# A nanobody on a ricin B-type lectin domain: residue by residue

## The surface the binder covers

The target is a Ricin B lectin domain-containing protein from an unclassified Streptomyces, and the sequence used may be one domain of it. Domains of this family commonly bind sugars. The binder is a nanobody, numbered here sequentially along the chain, as is the target.

Target sequence: MAFTCLLSGAGSAAAGTNGQKLYFHQVYSQPHATYSVLVQGYNEQGRWVTGCFNTEGAEWKTLDGWWWVGQVAYSTYPFYNCQGTRIYSNTAQVPKDQGSQDWVVIQG

Starting nanobody: QVQLAESGGGLVQPGGSLRLSCSASGGWNSLIAVGWYRQAPGKQRELVASILLTRDGRTNYADSVKGRFTISRDNVEKRVYLEMNNLKPEDTAVYYCNAPLRRKQYWGQGTQVTVSS

Computed backbone of the complex, before any changes:
């Protein structure tokens, strides 16, 4: 059964147990100033990666495609494709395991 | 809505200089940043310079123009300028100013810069 197979019996730590996705919340600029976010850090496989995510001025945006572990650095930009002048930058800690939640909010 | 208009393009010899101007009407105080893009025939539009309007005025330049181009702003006249020095034939393009605002991208009509002997 699809639901049964998706609800693996691998224990209580299946979701959110091997790195987390990021969920961007735009808070520190004039409304809708951030059009892209650059993230750098280690992924769930221990590899250093850099990802650019177009957020298109949205107040909330999932940054899909990578799962992160440990400290990530991120920068926000008013243009697409992480180009031009940086608005804001910060770091966030991304736990390898946080139970059933598999994302961490970063604010910019 | 913001309306952007470019001026200052023209024909210039290699090594010459031009100053482009981008005027903004209808929304200057809401703008966070302005960028200058260029598009040469057969190429994709590329960002060459940008400036923040609401913070410390930080700037950014594409590697191909660093040291030759300078972007600046005038909050009284509500303009952004691109001073282009030591121009080369590869700088030939239509130059556009751009401002993101309220989940949209606003563009001017473009101004042609031609560097040729």
């Amino acid at each position: 059964m699809a639901f049964t197979c998706l609800l693996s019996g691998a224990g209580s730590a299946a979701a959110g147990t091997n790195g987390q996705k990021l969920y961007f919340h735009q808070v520190y600029s004039q409304p809708h100033a951030t059009y892209s976010v650059l993230v750098q850090g280690y992924n769930e496989q221990g590899r250093w990666v850099t990802g650019c995510f177009n957020t298109e001025g949205a107040e909330w945006k999932t940054l899909d495609g990578w799962w992160w572990v440990g400290q990530v650095a991120y920068s926000t930009y008013p243009f697409y494709n992480c180009q031009g002048t940086r608005i804001y930058s910060n770091t966030a800690q991304v736990p390898k395991d946080q139970g059933s939640q598999d994302w961490v909010v970063i604010q910019g | 809505q913001v309306q952007l208009a470019e001026s200052g393009g023209g024909l210039v010899q290699p090594g010459g200089s031009l100053r482009l101007s981008c005027s903004a009407s209808g929304g200057w105080n809401s703008l966070i940043a302005v960028g200058w893009y260029r598009q040469a025939p057969g190429k994709q539009r590329e960002l060459v310079a940008s400036i923040l309007l609401t913070r410390d005025g930080r700037t950014n330049y594409a590697d191909s123009v660093k040291g030759r181009f300078t972007i600046s702003r005038d909050n009284v006249e509500k303009r952004v300028y691109l001073e282009m020095n030591n121009l080369k034939p590869e700088d030939t393009a239509v130059y556009y100013c751009n401002a993101p605002l309220r989940r949209k991208q606003y563009w001017g009509q473009g101004t042609q810069v031609t560097v040729s002997s």

The covered surface is mostly loops: P31 to A33, E56 to A58, P78 to Y80 and Q83 to R86, with Y35 and I87 on neighbouring strands. It mixes exposed rings (H32, Y35, F79, Y80) and prolines with polar backbone.

In the starting complex, CDR1 residues I32 and A33 pack on target residues Q30, A33, P78 and F79. In CDR2, S50 packs on F79 and hydrogen-bonds T85, while L52 packs on T85 and R58 hydrogen-bonds the backbone of R86 and I87. In CDR3, P100 sits against Y35, P78 and F79, and R103 lies by G57 and A58.

Structures and outcomes alike are computed, not measured: the effects described are plausible predictions from a structural model, and none has been tested.

## CDR2 over T85, and the tip of CDR3

The first mutant joins CDR2 to CDR3, as L52F/R103G. It ranks worse than the parent. L52 packs on T85, and R103 packs on G57 and A58 while its backbone hydrogen-bonds Y35. The model does not place the mutant with confidence, so its new contacts are unknown. Glycine has no side chain to cover G57 and A58, which may contribute, but the pair cannot be separated. The parent stays.

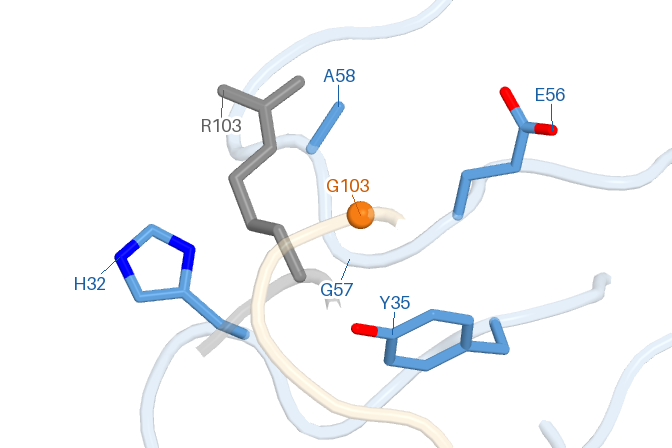
Close-up of R103G with target residues H32, Y35, E56, G57 and A58; the old side chain is gray, the new one orange and the target blue. The close-ups each come from a single predicted structure, whose polar contacts are dashed; the text goes by what most predictions agree on, which may be fewer bonds.

L52A/T59V stays within CDR2, and is expected to reduce affinity by a large margin. L52 packs on T85, and T59 makes only slight contact with the same residue. Again the mutant has no reliable pose. Alanine is much smaller than leucine and probably leaves T85 less covered, though T59V may share the blame. The parent is kept.

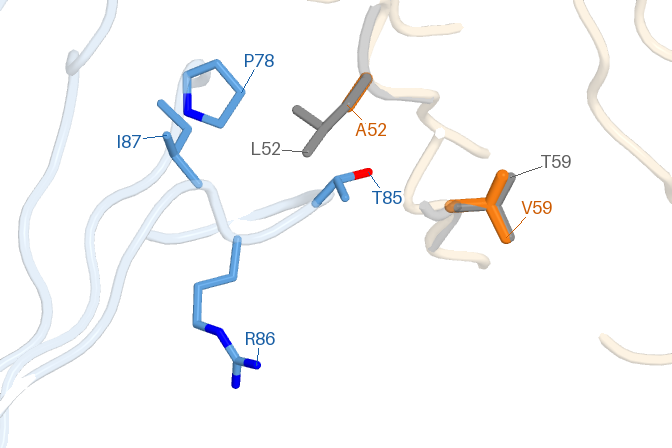
Close-up of L52A/T59V laid onto the earlier design's pose, with target residues P78, T85, R86 and I87.

T54R, also in CDR2, is expected to help. Neither the threonine nor the arginine holds a lasting contact with the target. Elsewhere, the backbone of R102 gains a hydrogen bond to Y35, and R58 loses its bond to the backbone of I87. These changes do not clearly explain the gain. T54R is carried forward as the new parent.

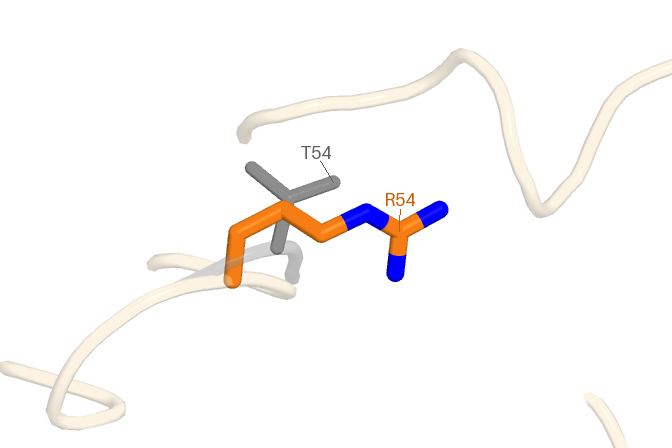
Close-up of T54R, where no target residue is close enough to be drawn.

## The CDR1 edge and the CDR3 tip

A33V/R103I ranks far worse. The binder's A33 packs on P78 and F79; R103 now lies lightly against Y35, E56, G57 and A58. No confident structure is available for the mutant. Both new side chains are nonpolar and branched, and valine is larger than alanine, so crowding against P78 and F79 is possible. The T54R parent remains.

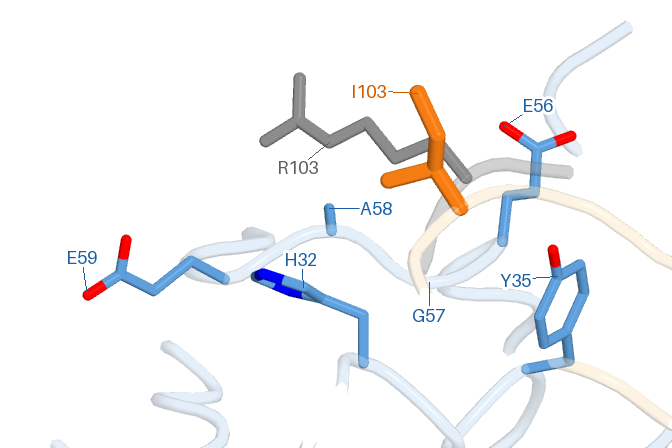
Close-up of R103I with target residues H32, Y35, E56, G57, A58 and E59.

N98L/R103F, both in CDR3, leaves the ranking about where it was. N98 only touches F79, whereas L98 packs on it, as a larger nonpolar side chain can. F103 keeps slight contact with Y35 and G57 but leaves E56 and A58. A backbone hydrogen bond to Y35 passes from R102 to L101. Gains and losses may roughly cancel; the parent is unchanged.

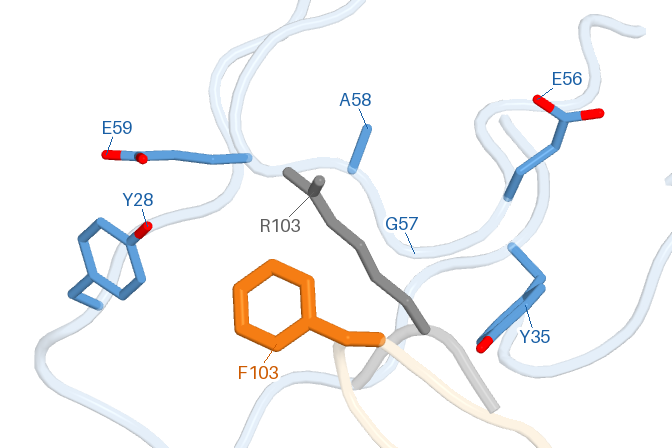
Close-up of R103F with target residues Y28, Y35, E56, G57, A58 and E59.

G35E/T59L, from CDR1 and CDR2, is expected to hurt badly. G35 lies lightly against F79, and T59 against T85. The mutant's pose is unreliable. Glutamate puts a charge and much more bulk beside an aromatic ring, a likely problem, but T59L could also matter. Neither substitution is kept.

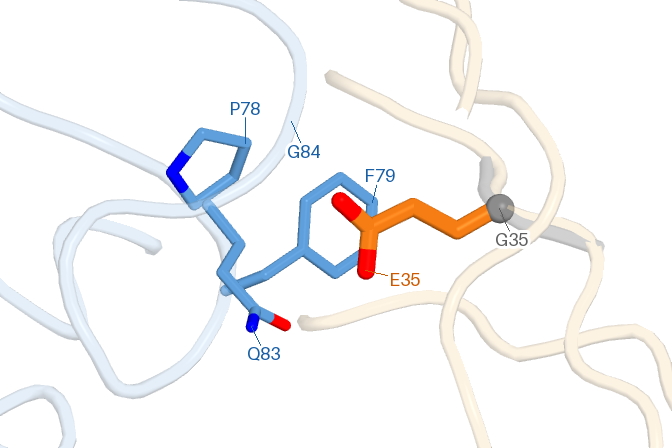
Close-up of G35E laid onto the earlier design's pose, with target residues P78, F79, Q83 and G84.

L101I/R103V returns to CDR3 and ranks worse. Here the contacts offer no explanation: residue 101 packs on P31 before and after, and residue 103 keeps its light contact with Y35, E56, G57 and A58. Valine does remove arginine's charge, but the effect of that is not visible in the model. The parent holds.

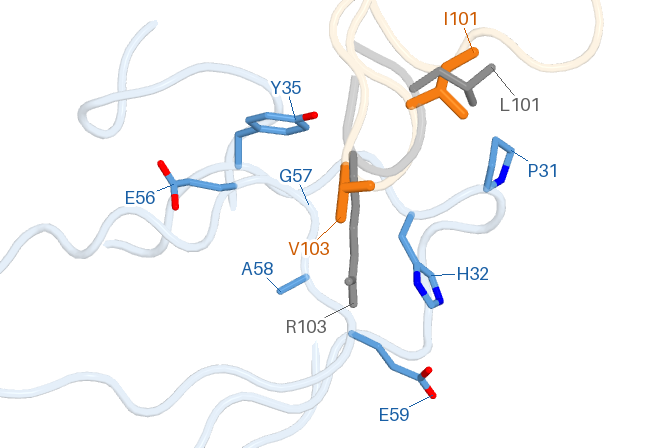
Close-up of L101I/R103V with target residues P31, H32, Y35, E56, G57, A58 and E59.

## Around F79 and T85

P100V, a single substitution in CDR3, is expected to reduce affinity sharply. P100 packs on Y35, P78 and F79, in the middle of the target's aromatic patch. V100 has no confident pose. Valine is nonpolar too, so polarity is not the issue; losing proline's rigid ring may be. P100 stays in the parent.

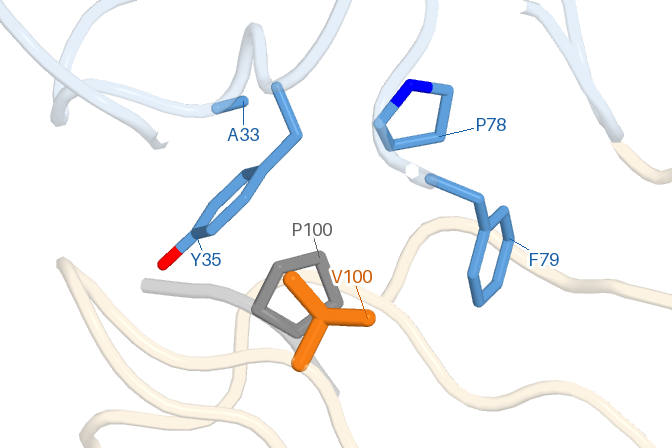
Close-up of P100V with target residues A33, Y35, P78 and F79.

S50V in CDR2 also ranks far worse. S50 packs on F79 and is tied to T85 by hydrogen bonds from both its backbone and its side chain. The mutant is not placed confidently, but valine's side chain cannot hydrogen-bond, so the side chain's hold on T85 is presumably lost. The parent keeps its serine.

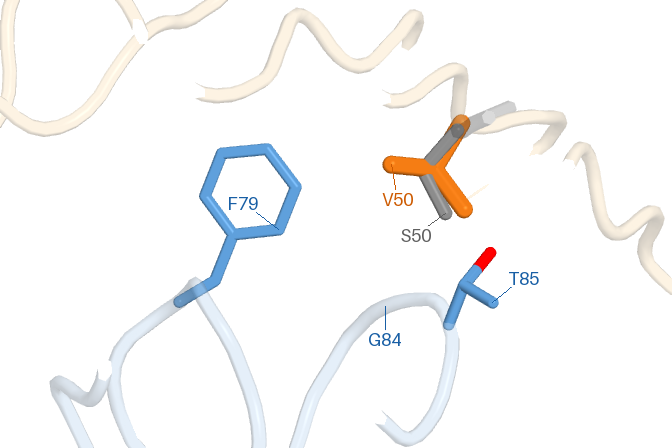
Close-up of S50V with target residues F79, G84 and T85.

I51Y, one position along, ranks worse. Both isoleucine and tyrosine make only slight contact with T85, so the contacts do not account for the drop. Tyrosine's greater size may fit poorly here. The parent is unchanged.

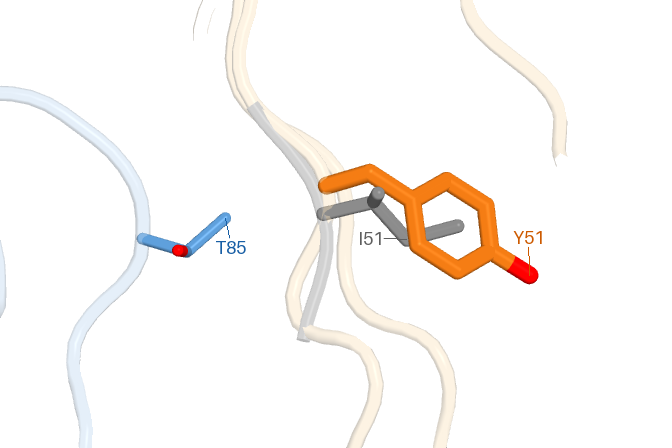
Close-up of I51Y with target residue T85.

## CDR3 beside H32

R102I is expected to hurt. R102 shares a backbone-to-backbone hydrogen bond with H32, and its backbone also bonds Y35. I102 keeps the first bond, adds packing on H32 and loses the second, while the backbone of L101 picks up a bond to Y35. On contacts alone the loss is puzzling; the nonpolar side chain may simply suit this place poorly. R102 is retained.

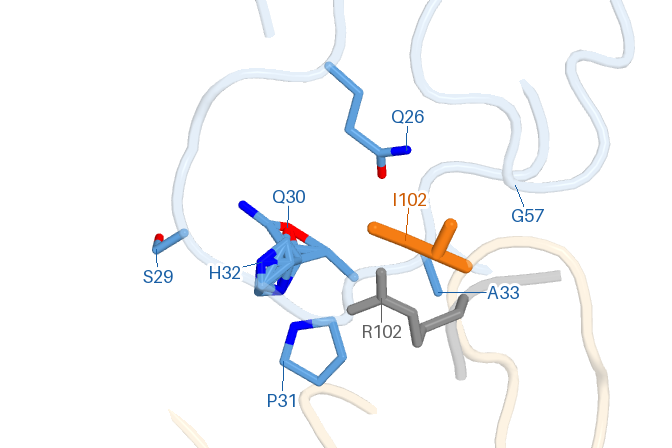
Close-up of R102I with target residues Q26, S29, Q30, P31, H32, A33 and G57.

R102N tries a polar, uncharged side chain at the same position, and ranks about level with the parent. N102 has no lasting contact with the target, so the bonds to H32 and Y35 both disappear without a predicted penalty. The contacts do not explain this, although staying polar may be part of it. The parent is not replaced.

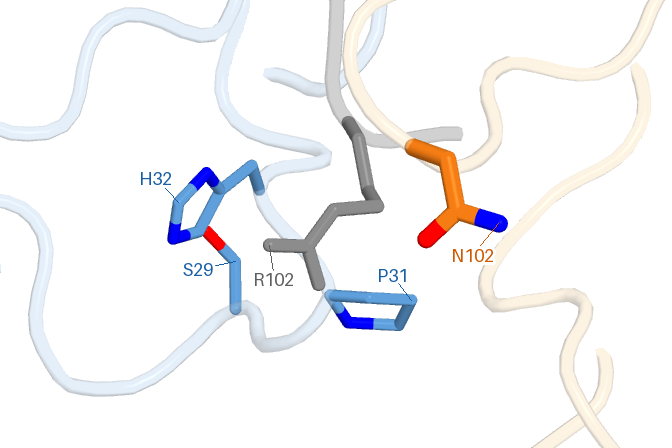
Close-up of R102N with target residues S29, P31 and H32.

## From CDR1 and CDR2 to the end of CDR3

I32S/S50D, in CDR1 and CDR2, ranks better. S32 still packs on the target's A33 but leaves I87. D50 packs on F79, G84 and T85, and its side chain hydrogen-bonds T85 and that residue's backbone. Around them, Y37 bonds Q83, L52 reaches P78 and the backbone of L101 bonds Y35, while L47 leaves F79 and P100 leaves P78. R58 also no longer sits near the like-charged R86. Aspartate's polar side chain plausibly suits T85, but the two substitutions are not separated. Both join T54R in the new parent.

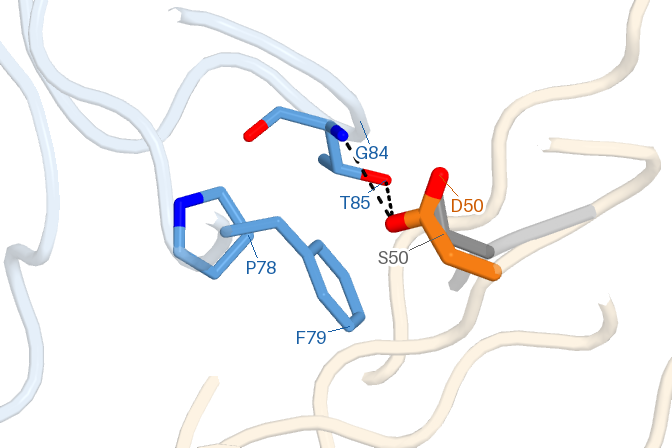
Close-up of S50D with target residues P78, F79, G84 and T85.

K104P, near the end of CDR3, is expected to reduce affinity. K104 lies lightly against Y35 and Y80; P104 has no steady contact. P100 regains packing on P78, but Y37 loses its bond to Q83, and the backbone of R103 loses its bonds to Y35 and Y80. A rigid proline may disturb this stretch of backbone. K104 stays.

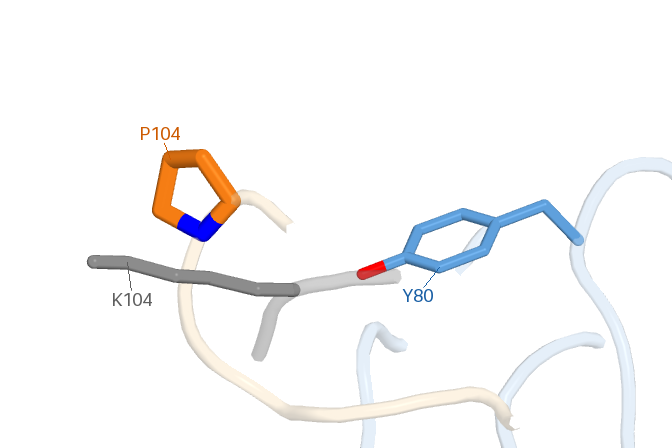
Close-up of K104P with target residue Y80.

G35D/P100I combines CDR1 and CDR3, and ranks far worse. G35 lies close to F79, while P100 packs on Y35 and F79. The mutant has no dependable pose. A charge beside F79 and the loss of the proline ring are both plausible causes, and nothing here divides them. The parent remains.

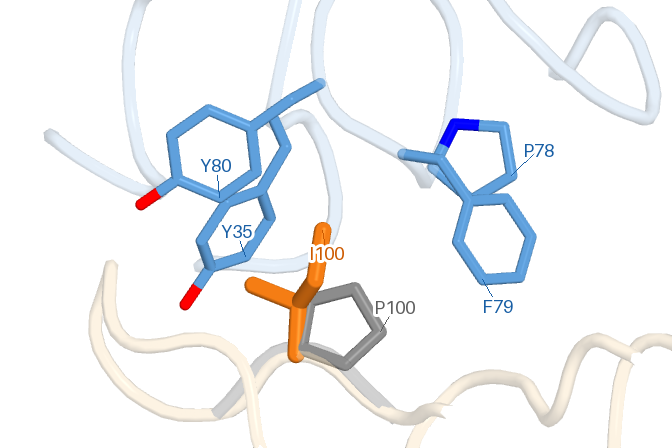
Close-up of P100I laid onto the earlier design's pose, with target residues Y35, P78, F79 and Y80.

## T85, Y35 and P31

D50T/R103I is expected to hurt severely. T50 still packs on F79 and G84 but loses aspartate's packing and hydrogen bonds on T85. The backbone of residue 103 keeps its bond to Y80 and loses the one to Y35, as does that of L101. P100 packing on Y80 and a new R102 backbone bond to Y80 do not make up for this. The lost hold on T85 is a likely contributor, not an isolated cause. D50 and R103 stay.

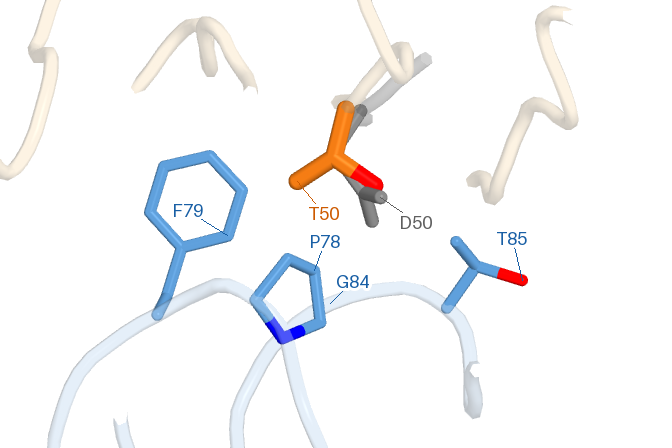
Close-up of D50T with target residues P78, F79, G84 and T85.

S32W/A33F places two large aromatic side chains in CDR1, and ranks worse. W32 trades the target's A33 for P31. F33 keeps P78 and F79 and adds T85 and I87. Yet L52 loses P78 and T85, and Y37 loses Q83, despite new L47 packing on F79 and a K104 backbone bond to Y35. The added bulk may displace CDR2. The parent is kept.

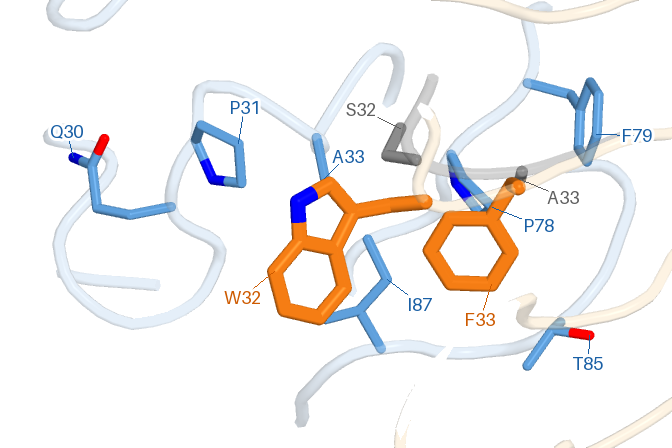
Close-up of S32W/A33F with target residues Q30, P31, A33, P78, F79, T85 and I87.

## The CDR3 stretch facing Y35 and Y80

R58L/P100R, in CDR2 and CDR3, is expected to reduce affinity greatly. R58 hydrogen-bonds the backbone of R86, which leucine's side chain cannot do, and P100 packs on Y35 and F79, where arginine brings charge and length. The pose is uncertain, and either change could be responsible. Neither is adopted.

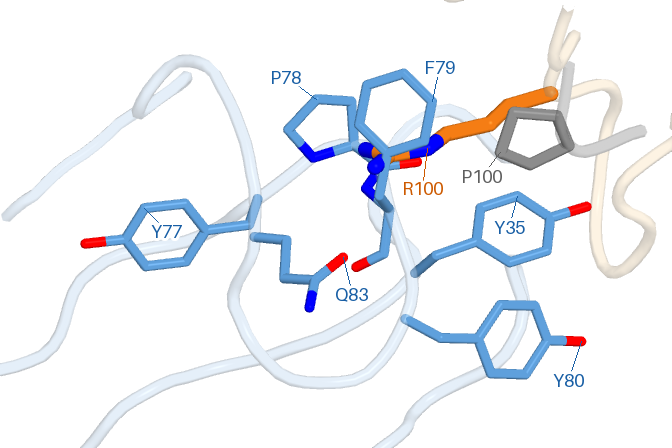
Close-up of P100R laid onto the earlier design's pose, with target residues Y35, Y77, P78, F79, Y80 and Q83.

L101T/K104T, both in CDR3, is expected to enhance affinity. The backbone of residue 101 moves its hydrogen bond from Y35 to Y80, and the backbone of T104 bonds Y80 as well. S32 now bonds the backbone of the target's A33, R54 that of P31, and L52 packs on H32. In exchange, the binder's A33 leaves P78, and R102 and R103 lose their backbone bonds to Y35. The smaller threonines may let the loop settle closer to Y80. Both are carried forward.

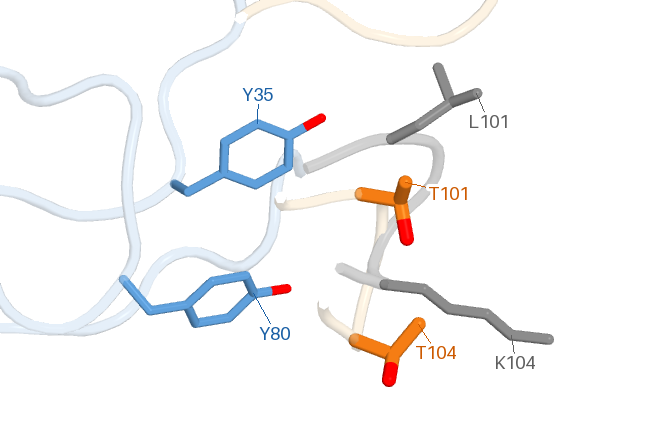
Close-up of L101T/K104T with target residues Y35 and Y80.

## The assembled interface

The overall best design carries I32S, S50D, T54R, L101T and K104T, and ranks far better than the starting nanobody. The model places its interface with confidence.

Best design: QVQLAESGGGLVQPGGSLRLSCSASGGWNSLSAVGWYRQAPGKQRELVADILLRRDGRTNYADSVKGRFTISRDNVEKRVYLEMNNLKPEDTAVYYCNAPTRRTQYWGQGTQVTVSS

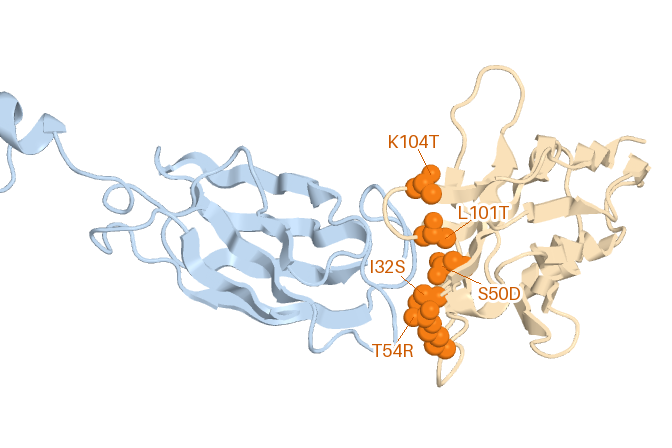
The whole final complex, with the target pale blue, the binder pale orange and the side chains that differ from the start as orange spheres.

## What this target wants from a binder

The predictions favor a polar, hydrogen-bonding side chain at position 50, facing T85. Serine serves, aspartate appears in a better-ranked pair, and valine alone ranks far worse. Threonine also fares badly, though alongside R103I, so hydrogen-bonding ability by itself may not be enough.

Position 100 favors proline against Y35 and F79. Valine alone is strongly disfavored, and isoleucine and arginine appear only in pairs that rank far worse. Next to it, small side chains seem to suit CDR1: replacing G35 with an acid, or A33 with valine or phenylalanine, always accompanies a loss, but never in isolation. Leucine at 52 looks worth keeping over T85 and P78, with the same reservation.

Arginine at 54 is favored on its own evidence, and in the best design it reaches the backbone of P31. R58 makes a similar bond to the backbone of I87 and is probably best left alone. Position 51 does not favor tyrosine.

At the CDR3 tip, no replacement of R103 ranks better, though each was tried with a partner. Position 102 tolerates asparagine but not isoleucine, at least in the parent where they were compared. Threonines at 101 and 104 are favored together, with backbone bonds to Y80, while proline at 104 is not.

Overall, the predictions favor a compact nonpolar centre on F79 and Y35, ringed by polar contacts to T85, P31 and Y80. They advise against adding bulk or charge beside F79, or giving up the polar hold on T85.